Designing a minibinder for a Laceyella immunity protein

The binder covers a patch of aromatic side chains, edged with charged ones, on the Immunity MXAN-0049 protein domain-containing protein from Laceyella. All structures and binding outcomes here come from computation, not measurement.

Target sequence, possibly one domain of the protein: MKIWQLQSLLNEDFQSLQLVHFEQDYNKYFDKRFFEVEPMFEFWQPVEVYIIEEGKRKSDCPPFWGCSFALVFSERALGVLEDLVKEKVEALPLVHPEDNYWLIHILHAIDAVDYEKAIVETTESGRLIDFEKYAFSKEKVKGEHIFQVYLGDQVHPVVFVSDEFKHVVEANRLVGFEFIEVWDSEK

Starting binder: RKFTDEDKKLTFRVSANSLIKALEEGEDDFYIAAQARALVDNGYKSGLISPKAKELLEEVIKNKYPLSPETAEQLKEVLKEETKQLEKRYSR

Structure prediction before any mutation:
């Protein structure tokens, strides 16, 4: 089985999103809590967005201009992926007059790094920083479709997805997703 | 909606001030790296990032180490100057 890094496809052909009230809503919602797995839904109020360059192609996973760390699904993408992401993410509403978009906050981090096979960068004090080479416990990632992993005691910010997630995106012809292979259990 | 040069400048200013605040508060490396990536992406699209700021931000992203105190101070100083110039132009 393979594990993929998920991100928005950065392509000049696709539309991007931006906050209508950028300074207000950026400062209110886009802080370090977004990189943690605690739910934000209780204090979230629907945030207004607009489409940058409306003449470009619509994306099912549009980049959020100035907020590149934020994962966004179209209404269609969220509906198609519901069974794979339910209970593992929260979908925070973004308001637009014509299209519904959802900010995707991952609520699922697992202790799945195989430290015997992974190559992890560390500080001189031994603090874990990032991966040079990814490796996961097959038993812990089996049946997982969207997740983050702990690297030491912190949640690593990369969003990982399964082969099934990737296949569902491709089979339904969703556009604007980018998948980067990071690990193969058979290699 | 049109995404004007003033919208790009506002976005960059707000993002840069957020990173400055995070550096001043001693936030952890994952948060700092995420903010640095956002500023590089924003600056790439808008042409607002200086060569010096880009170099420092890419070092944060690429090296994935805790910033040295010297690098952190240089980055804060460069970002403060760039946002100061944008605030002058934006507030007209």
């Amino acid at each position: 089985m393979k594990i993929w890094q998920l991100q928005s496809l950065l392509n000049e052909d696709f539309q991007s999103l931006q906050l209508v009230h950028f300074e207000q809503d950026y400062n209110k919602y886009f802080d370090k809590r977004f990189f943690e797995v605690e739910p934000m839904f209780e204090f979230w109020q629907p945030v207004e967005v607009y489409i940058i360059e409306e003449g470009k192609r619509k994306s099912d996973c549009p980049p959020f201009w100035g907020c590149s760390f934020a994962l966004v699904f179209s209404e269609r993408a969220l509906g198609v992926l519901e069974d794979l992401v339910k209970e593992k993410v929260e979908a925070l509403p973004l308001v637009h007059p014509e299209d519904n978009y959802w900010l995707i906050h991952i609520l699922h981090a697992i202790d799945a790094v195989d430290y015997e096979k992974a190559i992890v960068e560390t500080t001189e004090s031994g603090r874990l920083i990032d991966f040079e080479k990814y490796a996961f416990s097959k038993e812990k990632v089996k049946g997982e479709h969207i997740f983050q992993v702990y690297l030491g005691d912190q949640v690593h910010p990369v969003v990982f997805v399964s082969d099934e997630f990737k296949h569902v995106v491709e089979a339904n012809r969703l556009v604007g997703f980018e998948f980067i292979e990071v690990w193969d259990s058979e290699k | 909606r049109k995404f004007t040069d003033e919208d790009k400048k506002l976005t960059f200013r707000v993002s840069a001030n957020s990173l400055i605040k995070a550096l001043e508060e001693g936030e952890d490396d994952f948060y700092i790296a995420a903010q640095a990536r956002a500023l590089v992406d924003n600056g790439y699209k808008s042409g607002l990032i200086s060569p010096k700021a880009k170099e420092l931000l890419e070092e944060v992203i690429k090296n994935k180490y805790p910033l040295s105190p010297e690098t952190a101070e240089q980055l804060k100083e460069v970002l403060k100057e760039e946002t100061k110039q944008l605030e002058k132009r934006y507030s007209r």

The binder's opening loop lies against target Y50 and I52, its first helix against F22, Y26 and W65, and its second against F35, F69 and P157. Each variant is built on and compared with the working design, the best so far.

1. Q: What do F3N in the opening loop, R13Y in helix 1 and A38H in helix 2 do?
A: They are predicted to destabilize the complex greatly, leaving no reliable pose. Originally, F3 packs against target Q18, Y50, I52 and W65, R13 pairs with target E23, and A38 meets target F69. Lost packing, a lost salt bridge or crowding could each be responsible.

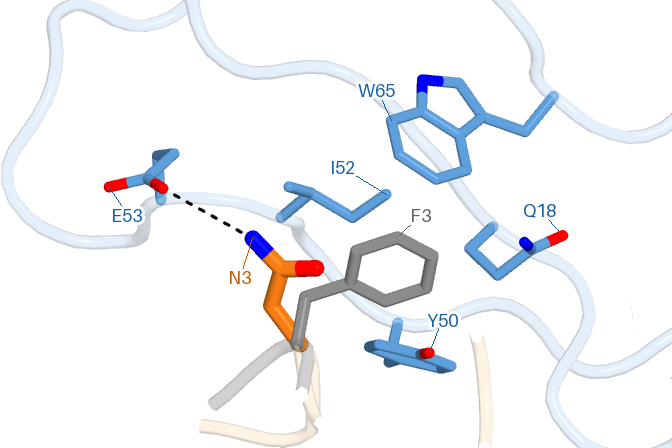
F3N near target Y50, I52 and W65, with the old side chain gray, the new one orange and target residues blue. The close-ups each come from a single predicted structure, whose polar contacts are dashed; a bond that most other predictions lack is treated as absent in the text.

2. Q: How does F3M fare with T11K in helix 1?
A: The variant is predicted to bind far worse, and its placement is uncertain. T11 normally hydrogen-bonds to target Q18 and rests against F22 and W65. A long, charged lysine may fit poorly there, though F3 also loses its ring.

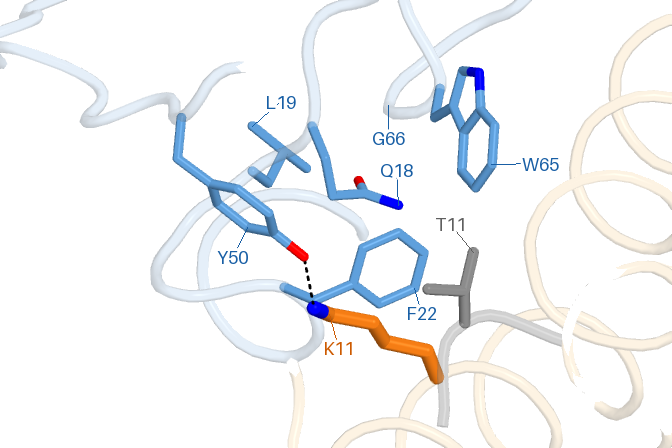
T11K among target Q18, F22 and W65.

3. Q: What about K2Y in the opening loop, with D7E and V14I in helix 1?
A: The predicted effect is strongly negative, with no dependable pose. K2 and D7 only graze target Y50, whereas V14 nestles against target F22, E23 and Y26. Crowding by isoleucine's extra carbon is one possible cause.

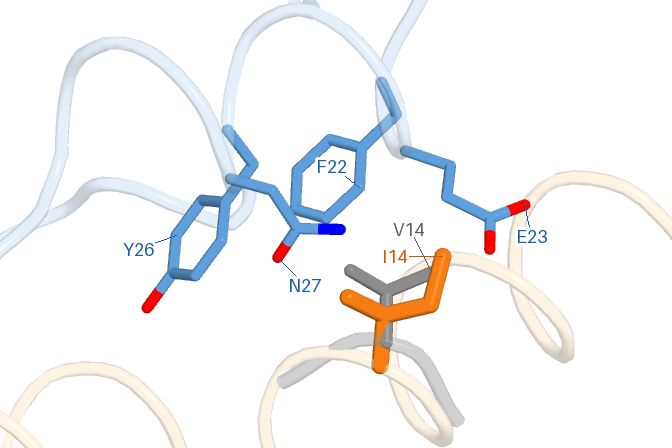
V14I beside target F22, E23 and Y26.

4. Q: What follows from R1Y and F3I in the opening loop, plus Y31L in helix 2?
A: Predicted binding is worse. I3 keeps target I52 and W65 but loses Q18 and Y50, suggesting that it cannot span the site as a ring does. Y1 stays on target Y50 while its hydrogen bonding shifts from I51 to E53 and E54. L31 keeps tyrosine's partners, but binder Q35 loses its hydrogen bond to target Y26.

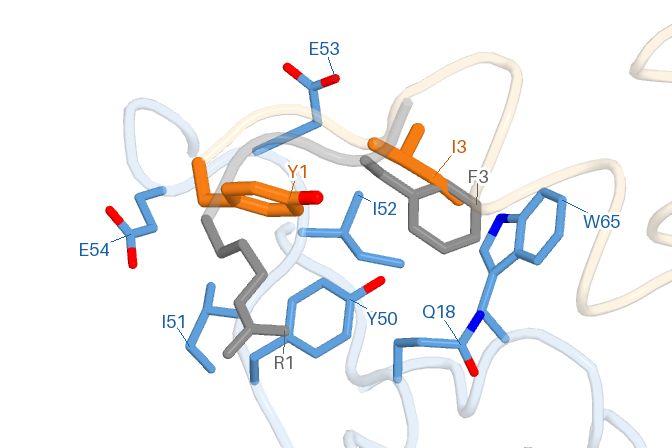
R1Y and F3I near target Y50, I52 and W65.

5. Q: What happens with T11R in helix 1 and A38G in helix 2?
A: The pair is predicted to destabilize the complex severely, and the binder cannot be placed reliably. Arginine, like lysine, may be too long and charged for the site by target F22 and W65. Glycine removes the methyl group that meets target F69 and may loosen the helix.

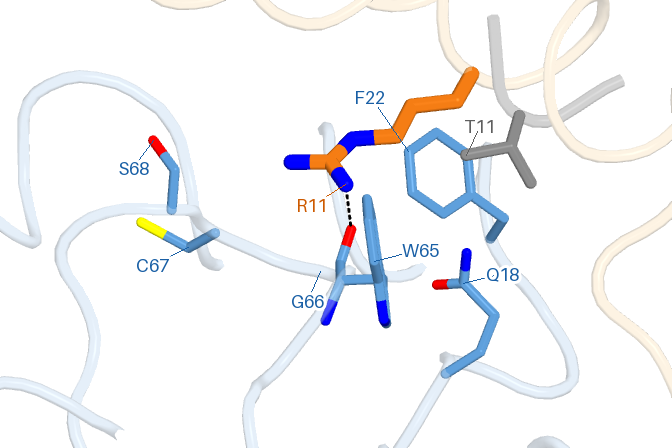
T11R near target Q18, F22 and W65.

6. Q: And T11G with A34L in helix 2?
A: This variant is predicted to bind worse. G11 gives up target Q18 and W65 and only brushes F22. L34 keeps target F35 and adds P157, while binder P66 leaves target T123. The missing threonine and the bulkier leucine may both contribute.

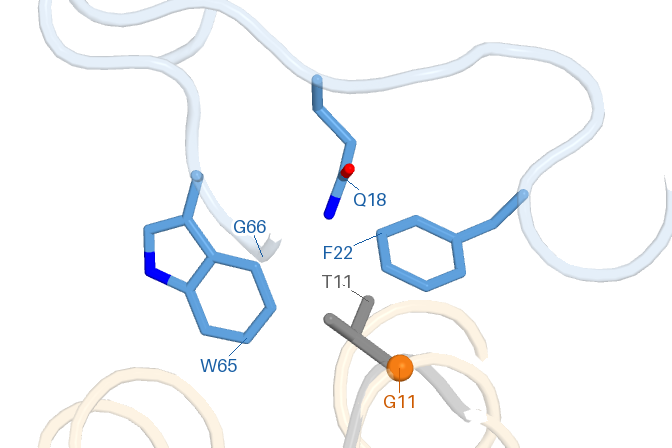
T11G beside target Q18, F22 and W65.

7. Q: What comes of D28N, in the loop before helix 2, and N42A within that helix?
A: They are predicted to stabilize the complex, and both enter the working design. D28 hardly reaches target Q154, but N28, whose amide can donate as well as accept, hydrogen-bonds to it. A42 loses target G66 and keeps W65, whose ring may prefer a nonpolar neighbor. Either change could supply the gain.

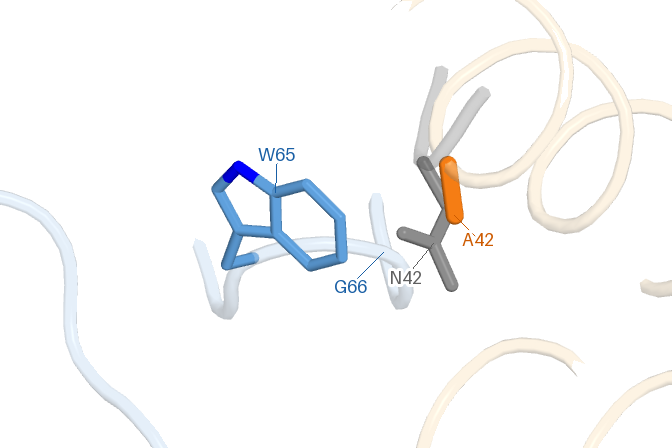
N42A beside target W65 and G66.

8. Q: How does A34L do alongside the loop changes R1F and Y65F?
A: The predicted effect is large and negative. F1 keeps target Y50 but loses arginine's hydrogen bond to the target V20 backbone. Binder F65 meets target T123 instead of I129. L34 again reaches target P157, while binder F30 loses target V155 and H156, so leucine may be displacing its neighbor.

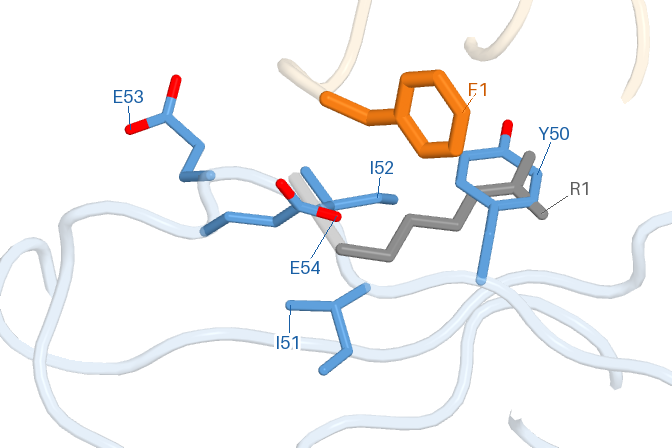
R1F near target Y50, I51 and I52, with the old binder laid onto the new pose.

9. Q: What do V14F in helix 1 and N63L in helix 3 do?
A: Binding is predicted to be far worse, and no trustworthy pose emerges. A ring may overfill valine's place against target F22, E23 and Y26. However, N63 lies against target I129, so its replacement could also matter.

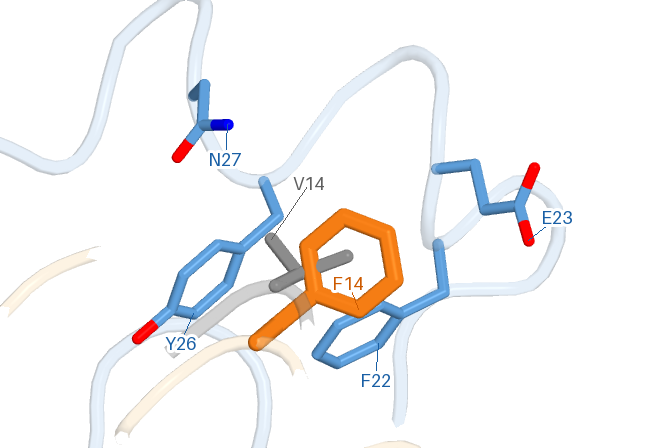
V14F among target F22, E23 and Y26.

10. Q: What about L10I and V14I in helix 1, with A34D in helix 2?
A: They are predicted to destabilize the complex greatly. I10 loses leucine's contact with target F22, while I14 keeps valine's partners. D34 gains a hydrogen bond to target S68 but puts a charge against F35 and F69, where shedding water may cost more than the bond returns.

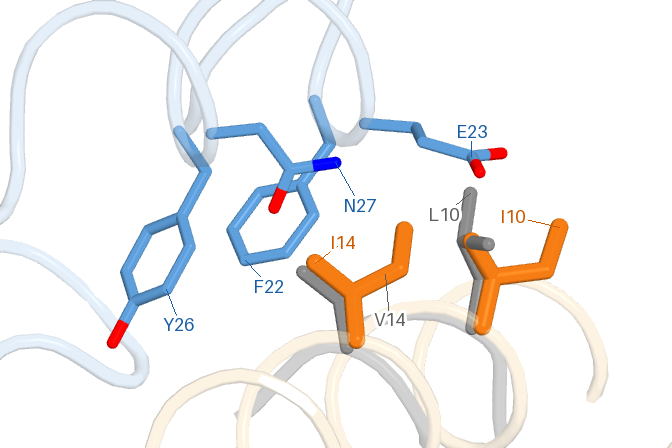
V14I and L10I near target F22, E23 and Y26.

11. Q: How do S15L in helix 1 and R37E in helix 2 fare?
A: The variant is predicted to bind better and becomes the working design. Serine only skims target F22 and Y26, whereas leucine packs against both and G66, plausibly filling a hydrophobic gap. Binder position 37 stays marginal to target S68, though its charge reversal may count. Binder K64 also gains contact with target I129 and a salt bridge to D130, while binder A34 and N63 lose target F69 and I129, respectively.

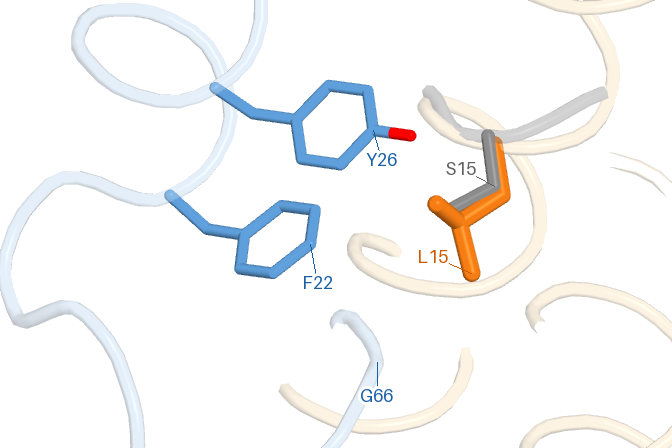
S15L beside target F22, Y26 and G66.

12. Q: What follows from N17E, Q35I and Q85E, in helices 1, 2 and 4?
A: Predicted binding is about the same, so none is kept. E17 brings a like charge near target E23, I35 grazes target Y26 as glutamine does, and E85 makes no lasting contact. Binder A34 and N63 regain their lost packing, perhaps offsetting losses that include T11's hydrogen bond to target Q18.

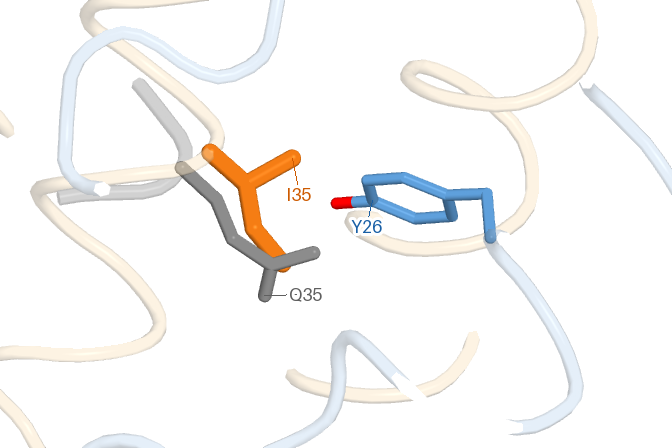
Q35I beside target Y26.

13. Q: What happens when F3L in the opening loop joins L10Y in helix 1?
A: The predicted effect is negative. Y10 gains packing against target F22 and E23 and a hydrogen bond to the E23 backbone. However, L3 loses target Q18, as does T11's hydrogen bond, and binder R1 switches backbone partners. As with F3I, a smaller side chain may seat the loop less well.

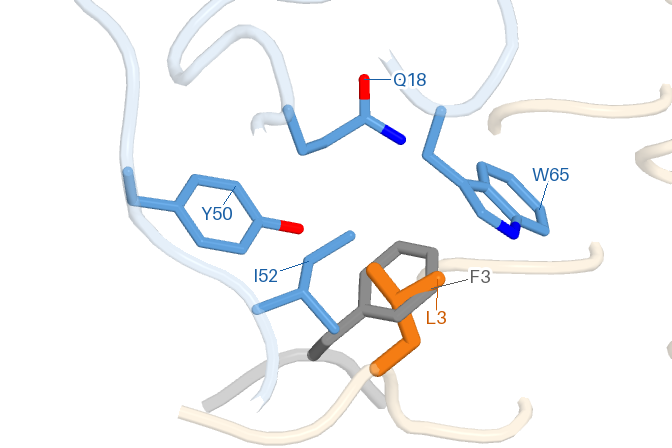
F3L among target Q18, Y50, I52 and W65.

14. Q: What do F12M and N17E in helix 1 do with T71K in helix 4?
A: The predicted effect is positive, and all three join the working design. Binder positions 12 and 71 make no stable target contact before or after, and E17 again sits near the like-charged target E23. Binder E27 and A34 gain packing against target K32 and F69, respectively, while T11 loses its hydrogen bond and P66 leaves target R127. These contacts do not clearly explain the gain.

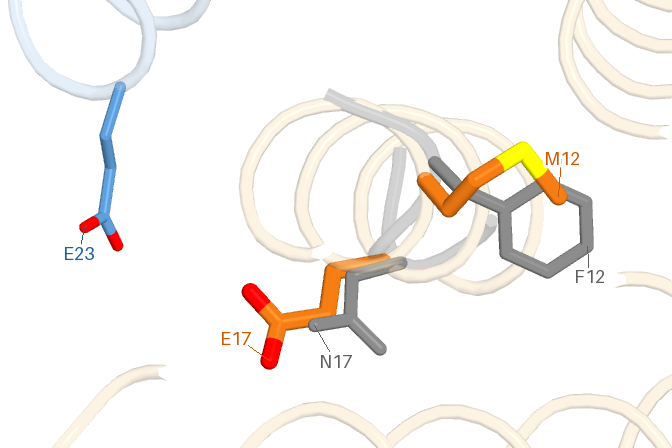
N17E and F12M, shown with target E23.

15. Q: How about L10V in helix 1 and I61T in helix 3?
A: The predicted effect is roughly neutral, and the working design stands. Binder position 10 only brushes the target with either side chain, and position 61 has no persistent contact, which may explain the tolerance.

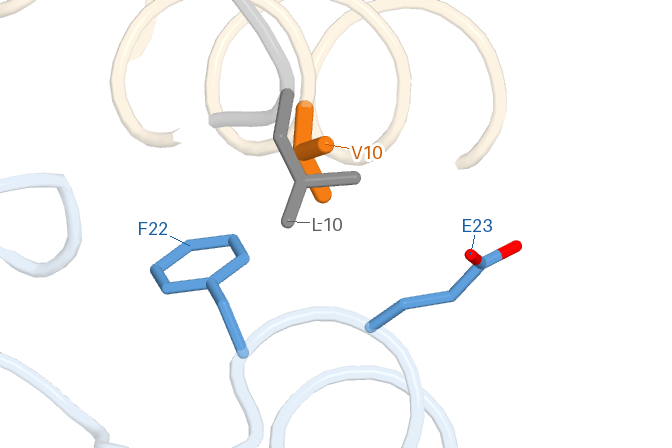
L10V near target F22 and E23.

The best design is variant 14, carrying F12M, S15L, N17E, D28N, R37E, N42A and T71K. It is predicted to bind far better than the start.

Final binder: RKFTDEDKKLTMRVLAESLIKALEEGENDFYIAAQAEALVDAGYKSGLISPKAKELLEEVIKNKYPLSPEKAEQLKEVLKEETKQLEKRYSR

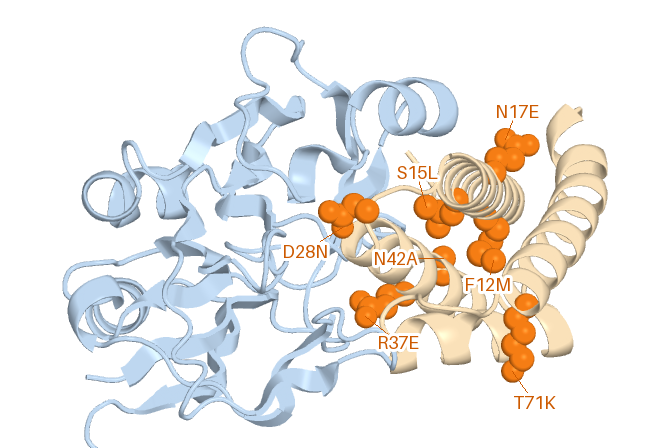
The whole final complex, with the target pale blue, the binder pale orange and side chains that differ from the start as orange spheres.

The predictions favor nonpolar side chains sized to the target's aromatic surface. That means phenylalanine at binder position 3 against target Y50, I52 and W65, and compact T11 and V14 with a larger L15 across target F22, Y26 and W65. In helix 2, aromatic F30 and Y31 and small A34 cover target F35, while A42 meets target W65. Around this core, binder R13, E27, D29 and K64 form salt bridges with target E23, K32, R127 and D130, respectively.

Because every variant combines changes, the lessons for single positions are inferences. The predictions argue against replacing binder F3 or A38, putting an aromatic residue at position 1, placing a long cation or glycine at 11, enlarging V14, or adding bulk or charge at 34.